# Shaping a helical minibinder for thiamine diphosphokinase

Our target is thiamine diphosphokinase from Oscillospiraceae: MSRCLLIAAGPMQDIPALRRLVRPDDYILCADGGADNARRLGVRPQRVLGDLDSVERLPEGVPAERFPPEKDDTDTMLAVKRALVMGYRSFLLLGAWGGRPDHAYANLCALLYLAEHGASGTIADGGVEIHVVKNGSLRLKKREDYYVSVFPFDGPADGVNETGMKYGLTDACLRTADPLGVSNEFRDEQAVISVKRGALLIMLCPKSCGLPLNSRHLG

We start from this minibinder of 66 residues: GMSARGQFRLRPFKVVIGEFYRALVEAIEEGSSPKRIKYRASLLASILEDFVEFLKEEIKEMEAQQ

In silico complex, binder last:
Amino acid sequence: MSRCLLIAAGPMQDIPALRRLVRPDDYILCADGGADNARRLGVRPQRVLGDLDSVERLPEGVPAERFPPEKDDTDTMLAVKRALVMGYRSFLLLGAWGGRPDHAYANLCALLYLAEHGASGTIADGGVEIHVVKNGSLRLKKREDYYVSVFPFDGPADGVNETGMKYGLTDACLRTADPLGVSNEFRDEQAVISVKRGALLIMLCPKSCGLPLNSRHLG
Amino acid sequence: GMSARGQFRLRPFKVVIGEFYRALVEAIEEGSSPKRIKYRASLLASILEDFVEFLKEEIKEMEAQQ
């Protein structure tokens, strides 16, 4: 089964870089204004769903499913549920980070929903990469000039191990109010982050995030 | 029996149908607006149509194995 590429309506940083993440065999599903984001990426979706009232241009000949604005789930969560019943278990979410913080948080919850249902998802934007793992592990290839931050996400996380990182963890317990796993770094070519009981939110952020624009003077 | 692909899709259908069904029942029991009840009913109906089509595909696949 190929990957589901889910394109949400949020802002996207570095569109050329995001376009390079798109695979030829991705199933492309747009949530609401994500249809406009697909156009900005230069990709054609297989399906669009949402209230669609704010969509600037719907692609011709693409199935569209319209929902009223009084829905319970976000358009992104509805898209996740649709793709799951189609048999997709691997997800990349674009346009799902940045913009309104409440939408961004809801998209983190969508990653948890995937993890709870035998699937996995990644949010990508501006070089940032976000994962959720529940009662399992994530293997990562070394990334030069990146911080890796690990948070408990669904209550306390127990039996946390981190190998291949500058700062290792063995059988640790992570609690939300004690953020011990922030701004770690890769040591080895491969790293493994695992949790025995609970969920981990794993964020890979370029070290350049938040640097001033002095090196990119506007002239 | 049912194909490996079919068995793989059954669990997501069970979960999503259950969630949509429970949401509809809750809206009715709480005395929610007709618009909210209609929305939740329409959502359930839509996923059930997908499930019926899935079952038809699986029956066709099973018949082809004979």

Let's look at the site. The binder's first helix lies against a hydrophobic patch formed by target Leu78, Leu84 and Val85, with Lys81, Arg89 and His117 around it. The second helix shares that patch and reaches target Arg82, Phe67 and the loop around Glu70.

Structures and outcomes here are all computed, with nothing measured at the bench. We compare each mutant with the parent, the best design so far, and substitutions always refer to the binder.

## The patch around target Val85

We begin with p.Phe13Leu, and predicted binding is weaker. In the parent, the Phe13 ring rests on target Val85. Leucine offers less surface to cover it, but the mutant cannot be placed reliably, so that explanation is a guess. We keep the parent.

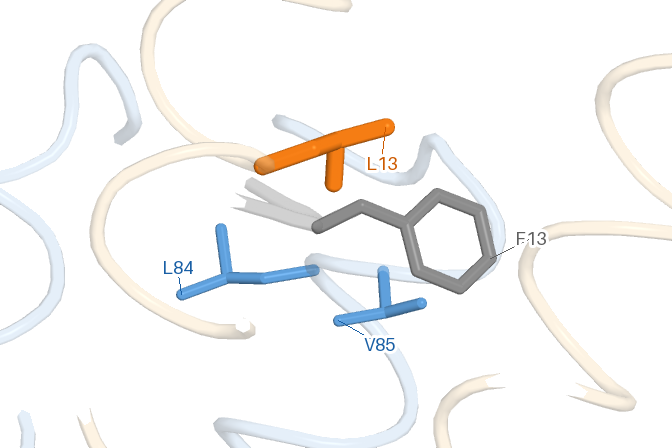
The p.Phe13Leu substitution, with the old side chain in gray, the new one in orange, and target Leu84 and Val85 in blue. Throughout, dashed lines are the polar contacts of just the one model drawn; the text goes by what most predictions agree on, which may be fewer bonds.

Now take p.Pro12Lys together with p.Phe13Leu. This pair is favored by the calculation and becomes the parent. Binder Leu13 touches target Val85, while Lys12 keeps proline's contacts with target Leu84 and Val85 and also reaches His117, hydrogen bonding to its backbone. Nearby, binder Arg5 gains a hydrogen bond and Phe8 loses its backbone bond to target Arg89. Since leucine alone is disfavored, the credit goes to position 12, perhaps for longer reach, perhaps for removing a proline from a helix.

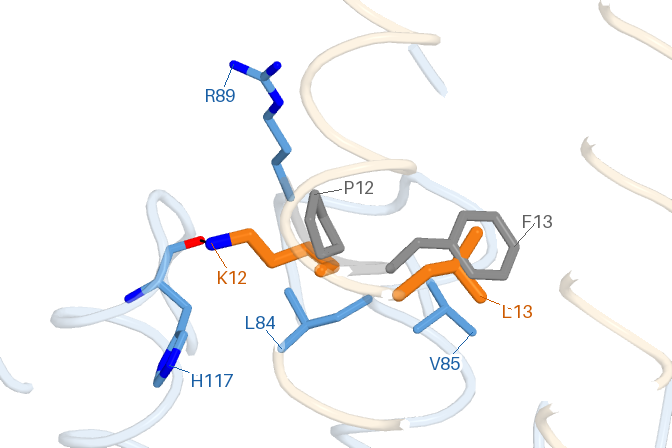
The p.Pro12Lys and p.Phe13Leu substitutions beside target Leu84, Val85, Arg89 and His117.

## The polar rim

With p.Arg5Asn and p.Lys35Asp, predicted binding is essentially unchanged, and the parent stays. Binder Arg5 touches target Met1 and bonds to the Met86 backbone, whereas the shorter asparagine only grazes that region. Binder position 35 hardly meets target Glu70 with either charge, which may be why the reversal passes unnoticed.

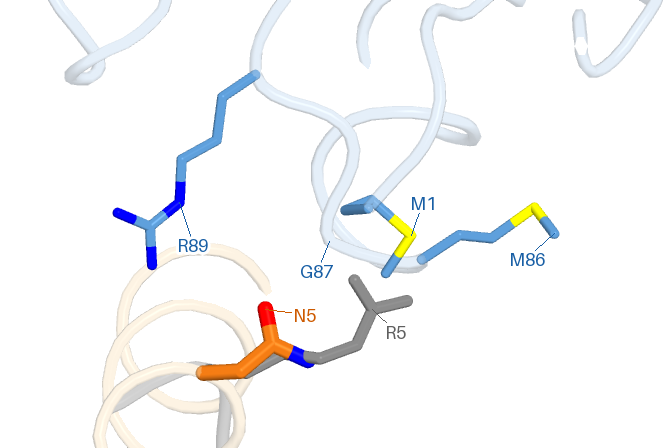
The p.Arg5Asn substitution near target Met1, Met86, Gly87 and Arg89.

The combination of p.Lys38Val and p.Asp50Tyr is predicted to be tolerated, without a gain to carry forward. Binder position 38 skims target Pro68 either way. Position 50 trades a salt bridge with target Arg82 for ring contacts with Val85 and Met86, plausibly an even exchange.

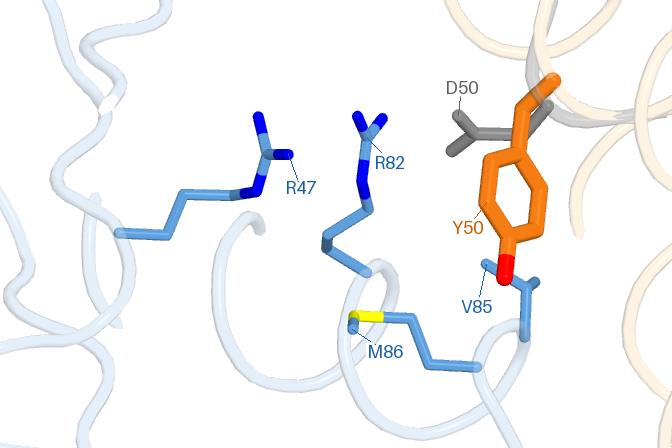
The p.Asp50Tyr substitution with target Arg47, Arg82, Val85 and Met86.

What about p.Lys35Val with p.Lys38Leu? Predicted binding is far weaker, and no trustworthy complex emerges. The parent's two lysines only brush the target loop at Pro68 and Glu70, so their contacts do not explain a loss this large.

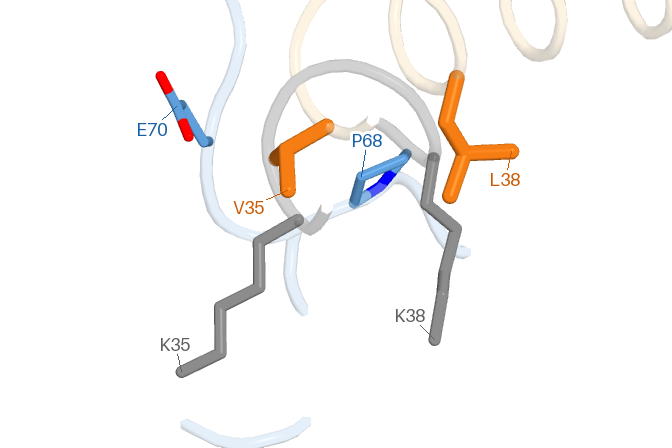
The p.Lys35Val and p.Lys38Leu substitutions beside target Pro68 and Glu70.

## The aromatic contacts and their neighbors

The mutant carrying p.Phe8Tyr and p.Phe20Leu is expected to be a weaker binder. In the parent, Phe8 lies against target Gly87, Arg89 and Gly118, and Phe20 against target Leu78 and Lys81. Either the added hydroxyl or the lost ring could disturb the fit, but the mutant's placement is too uncertain to tell us.

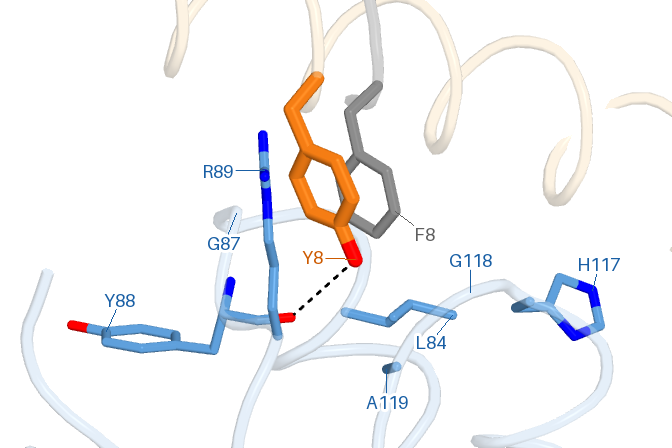
The p.Phe8Tyr substitution among target residues including Leu84, Gly87, Arg89 and Gly118.

Next comes p.Leu13Phe on its own. Predicted binding is stronger, and we have a new parent. Both side chains contact target Val85, but the larger ring probably covers it more fully. Notice that phenylalanine is preferred to leucine here whether binder position 12 holds proline or lysine.

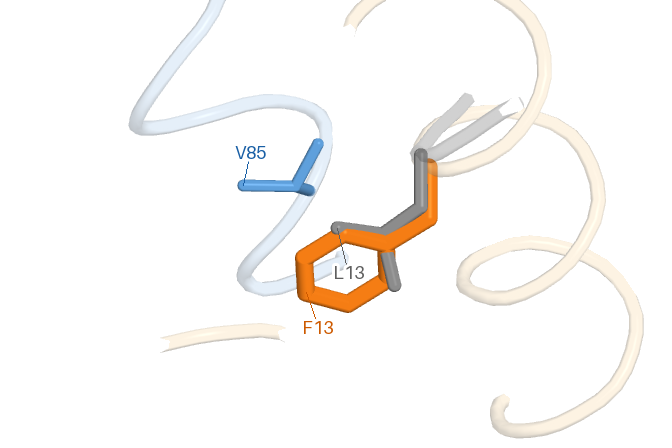
The p.Leu13Phe substitution against target Val85.

Pairing p.Tyr39Met with p.Arg40Gln makes little difference to the calculation, so neither is kept. Methionine preserves tyrosine's contacts with target Phe67, Pro68 and Glu70 and adds Lys71. Glutamine replaces a salt bridge to target Asp72 with a hydrogen bond, while binder Lys35 gains a bridge to target Glu70. This loop seems to accept several arrangements.

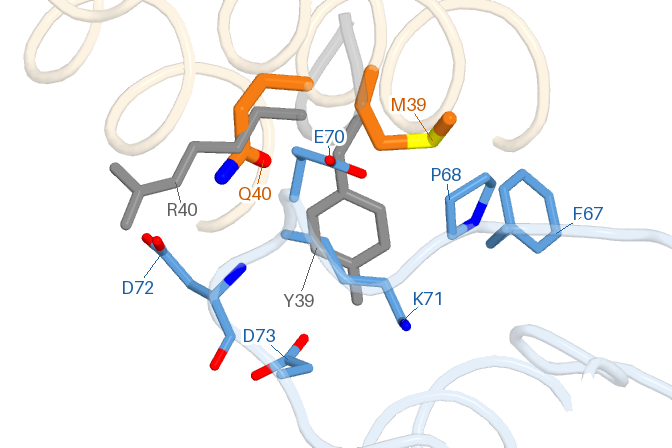
The p.Tyr39Met and p.Arg40Gln substitutions along target Phe67, Pro68 and Glu70 through Asp73.

Together, p.Phe8Ile and p.Leu43Met are predicted to be severely damaging, leaving no dependable model of the complex. Branched isoleucine may fit poorly where the flat ring meets target Gly87, Arg89 and Gly118. But binder Leu43, which sits on target Phe67 and Leu78, changes too, so we cannot divide the blame.

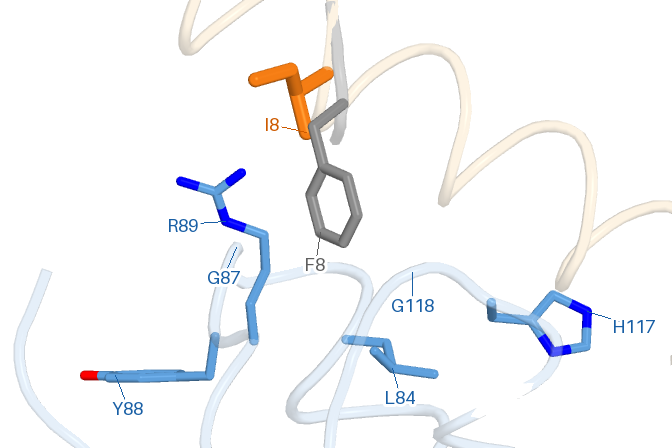
The p.Phe8Ile substitution near target Leu84, Gly87, Tyr88, Arg89, His117 and Gly118.

Taken alone, p.Arg5Asn is predicted to be tolerated, with no advantage over the parent, which we keep. Again the hydrogen bond to the target Met86 backbone disappears and only glancing contacts remain. A hydrogen bond can look convincing in a model and apparently contribute little.

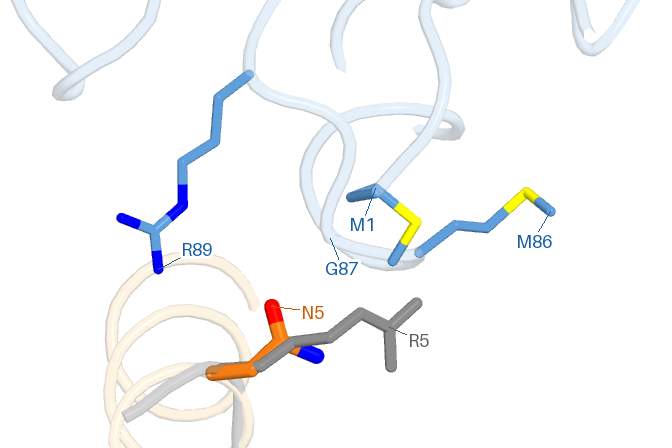
The p.Arg5Asn substitution beside target Met1, Met86, Gly87 and Arg89.

## Around target Arg89 and His117

Now consider p.Phe8Asp with p.Lys12Glu, which the calculation strongly disfavors. Binder Asp8 forms a salt bridge with target Arg89, and Glu12 still touches target Leu84 and Val85 and hydrogen bonds to His117. That sounds attractive, but the ring's packing is gone, and drawing two carboxylates partly out of water may cost more than their bonds repay.

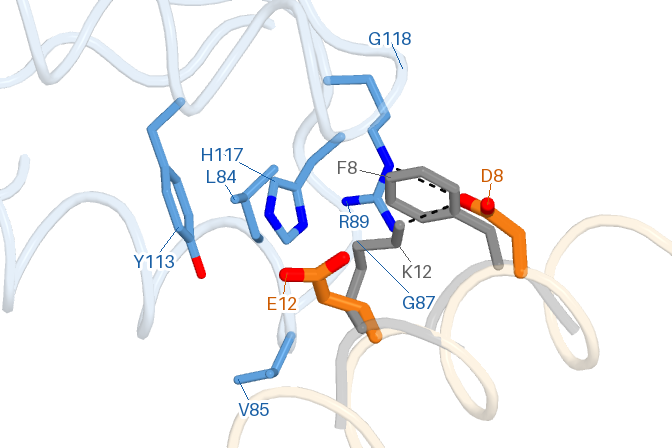
The p.Phe8Asp and p.Lys12Glu substitutions with target residues including Leu84, Val85, Arg89 and His117.

For p.Phe8Glu with p.Leu43Trp, predicted binding is weaker. Binder position 8 again swaps packing for a bridge to target Arg89, while tryptophan keeps leucine's partners, target Phe67 and Leu78. Binder Arg36 and Arg40 both lose their salt bridges to target Asp72, suggesting a wider shift that either substitution could cause.

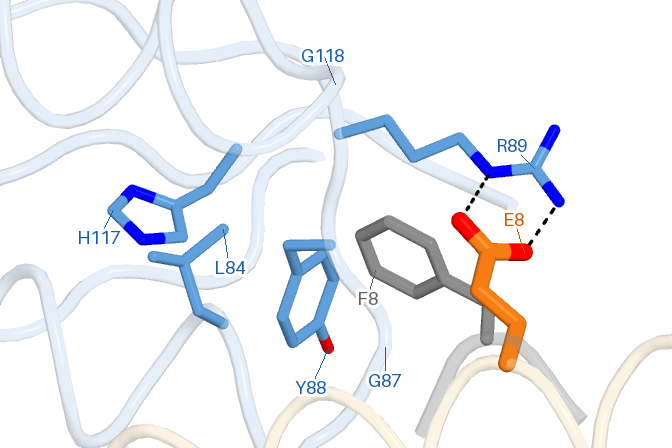
The p.Phe8Glu substitution near target Leu84, Gly87, Tyr88, Arg89, His117 and Gly118.

The pair p.Lys12Met and p.Glu63Lys is predicted to be advantageous, and both pass into the parent. Methionine gives up lysine's hydrogen bond but lies against target Leu84, Val85 and His117, and binder Phe8 shifts its contact from target Gly118 to Leu84. A long, uncharged chain plausibly suits this greasy surface. Binder position 63 has no lasting target contact before or after, yet it alters the overall charge, so we cannot credit methionine alone.

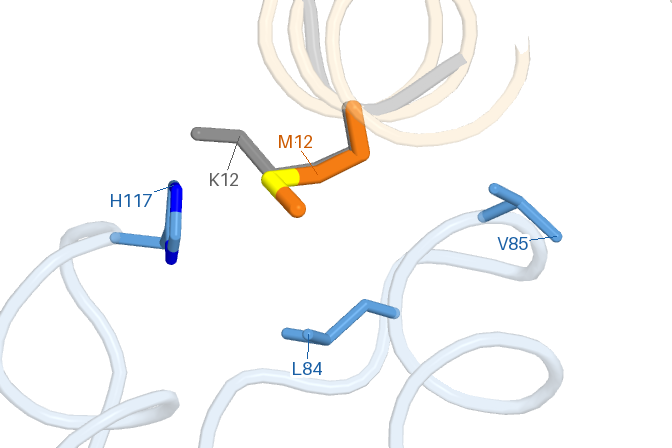
The p.Lys12Met substitution against target Leu84, Val85 and His117.

With p.Val15Ile and p.Met62Leu, predicted binding holds level and the parent stands. Isoleucine meets target His117 just as valine does, and binder position 62 makes no persistent contact in either form.

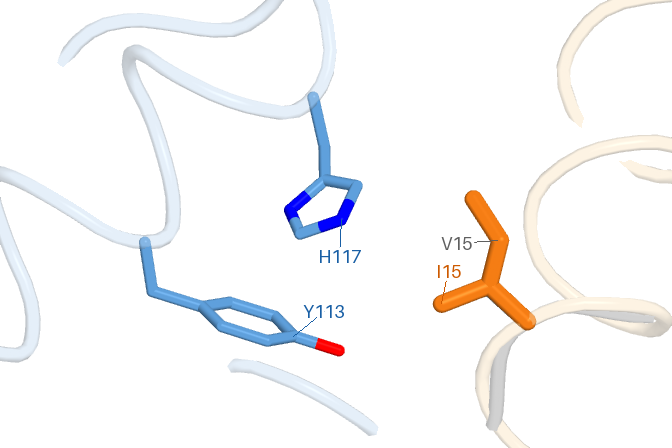
The p.Val15Ile substitution beside target Tyr113 and His117.

Combine p.Phe8Glu with p.Arg36Tyr, and we get what is expected to be a much weaker binder. Glutamate only grazes target Arg89 and His117, where the ring lies against Leu84, Gly87 and Arg89. Tyrosine touches target Glu70 but forfeits arginine's salt bridge to Asp72. Both helices lose something, and the losses may add up.

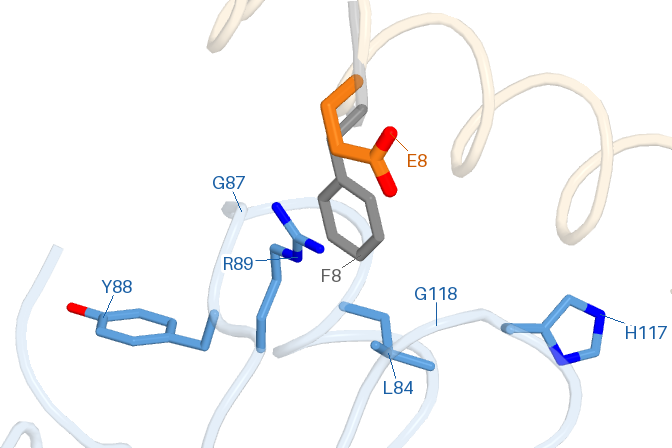
The p.Phe8Glu substitution among target Leu84, Gly87, Tyr88, Arg89, His117 and Gly118.

## The flanks of the central patch

The calculation disfavors p.Arg9Asn with p.Tyr39Ala. Binder Arg9 bonds to the backbone of target Val85 and Met86, whereas asparagine bonds to that of Gly87 instead. Alanine still touches target Pro68 and Glu70 but cannot reach Phe67 or Lys71. Binder Ser46 and Leu43 pick up those contacts, apparently without making up for the shortened side chains.

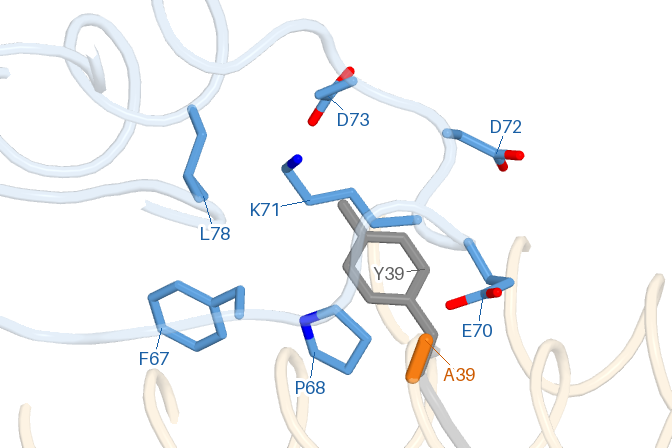
The p.Tyr39Ala substitution with target residues including Phe67, Pro68, Glu70 and Lys71.

By itself, p.Val15Ile is predicted to be neutral, and valine stays. The contact with target His117 persists, and the extra carbon finds no new partner.

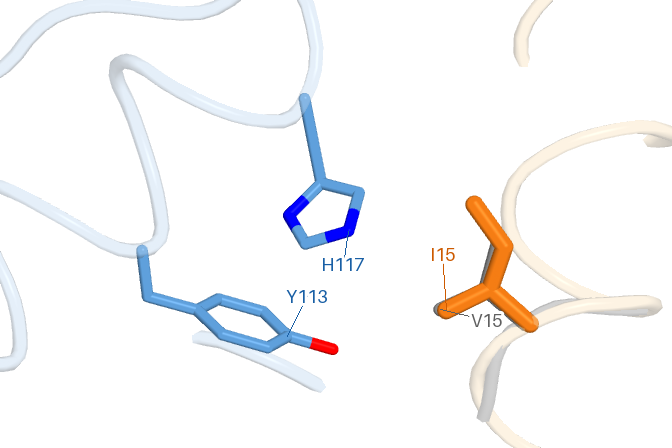
The p.Val15Ile substitution near target Tyr113 and His117.

And p.Arg9Gln with p.Lys35His? Predicted binding is about the same, so the parent remains. Histidine loosens the contact with target Glu70, while glutamine reproduces arginine's hydrogen bonds to the backbone of target Val85 and Met86. This suggests that binder position 9 needs reach and a hydrogen bond donor more than a charge.

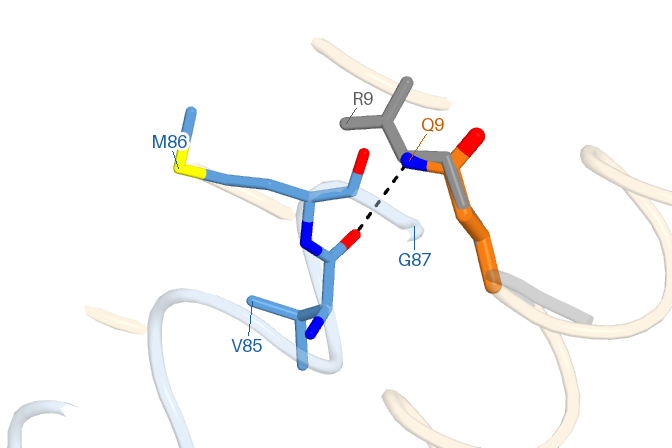
The p.Arg9Gln substitution beside target Val85, Met86 and Gly87.

## The whole interface

The best design overall carries p.Pro12Met and p.Glu63Lys relative to the start, and its predicted binding is far stronger: GMSARGQFRLRMFKVVIGEFYRALVEAIEEGSSPKRIKYRASLLASILEDFVEFLKEEIKEMKAQQ

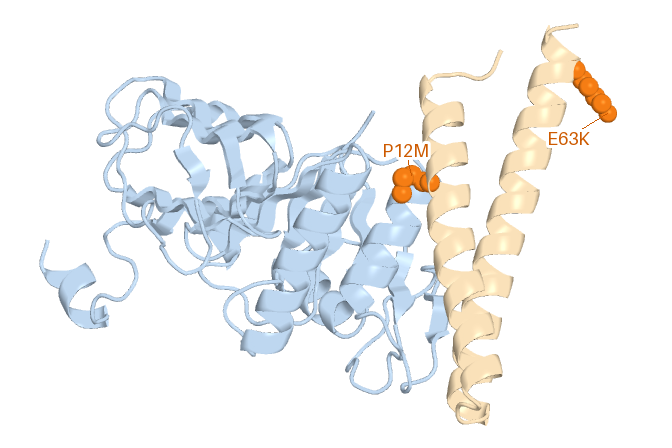
The final complex, with the target in pale blue, the binder in pale orange and the side chains that differ from the start as orange spheres.

So what does this target want? The predictions favor generous hydrophobic cover over target Leu84 and Val85, with phenylalanine rather than leucine at binder position 13 and a long, helix-friendly side chain such as methionine at position 12, reaching target His117. They also favor keeping binder Phe8. Every mutant that replaces it fares worse, although each carries a second substitution.

In the confidently modelled final complex, binder Val16, Phe20, Leu43 and Ile47 complete the hydrophobic face. Around it, binder Glu19 and Asp50 pair with target Lys81 and Arg82, and binder Arg36 and Arg40 with target Asp72, though none of these is tested alone. The calculations lean toward a long hydrogen bond donor at binder position 9 and a substantial side chain, tyrosine or methionine, at 39, while allowing some freedom at 5, 15 and 50.

As for what to avoid, the predictions argue against proline at binder position 12, shortening 9 and 39 together, making both 35 and 38 hydrophobic, and giving up the ring at position 8 for an acid, even one that can pair with target Arg89.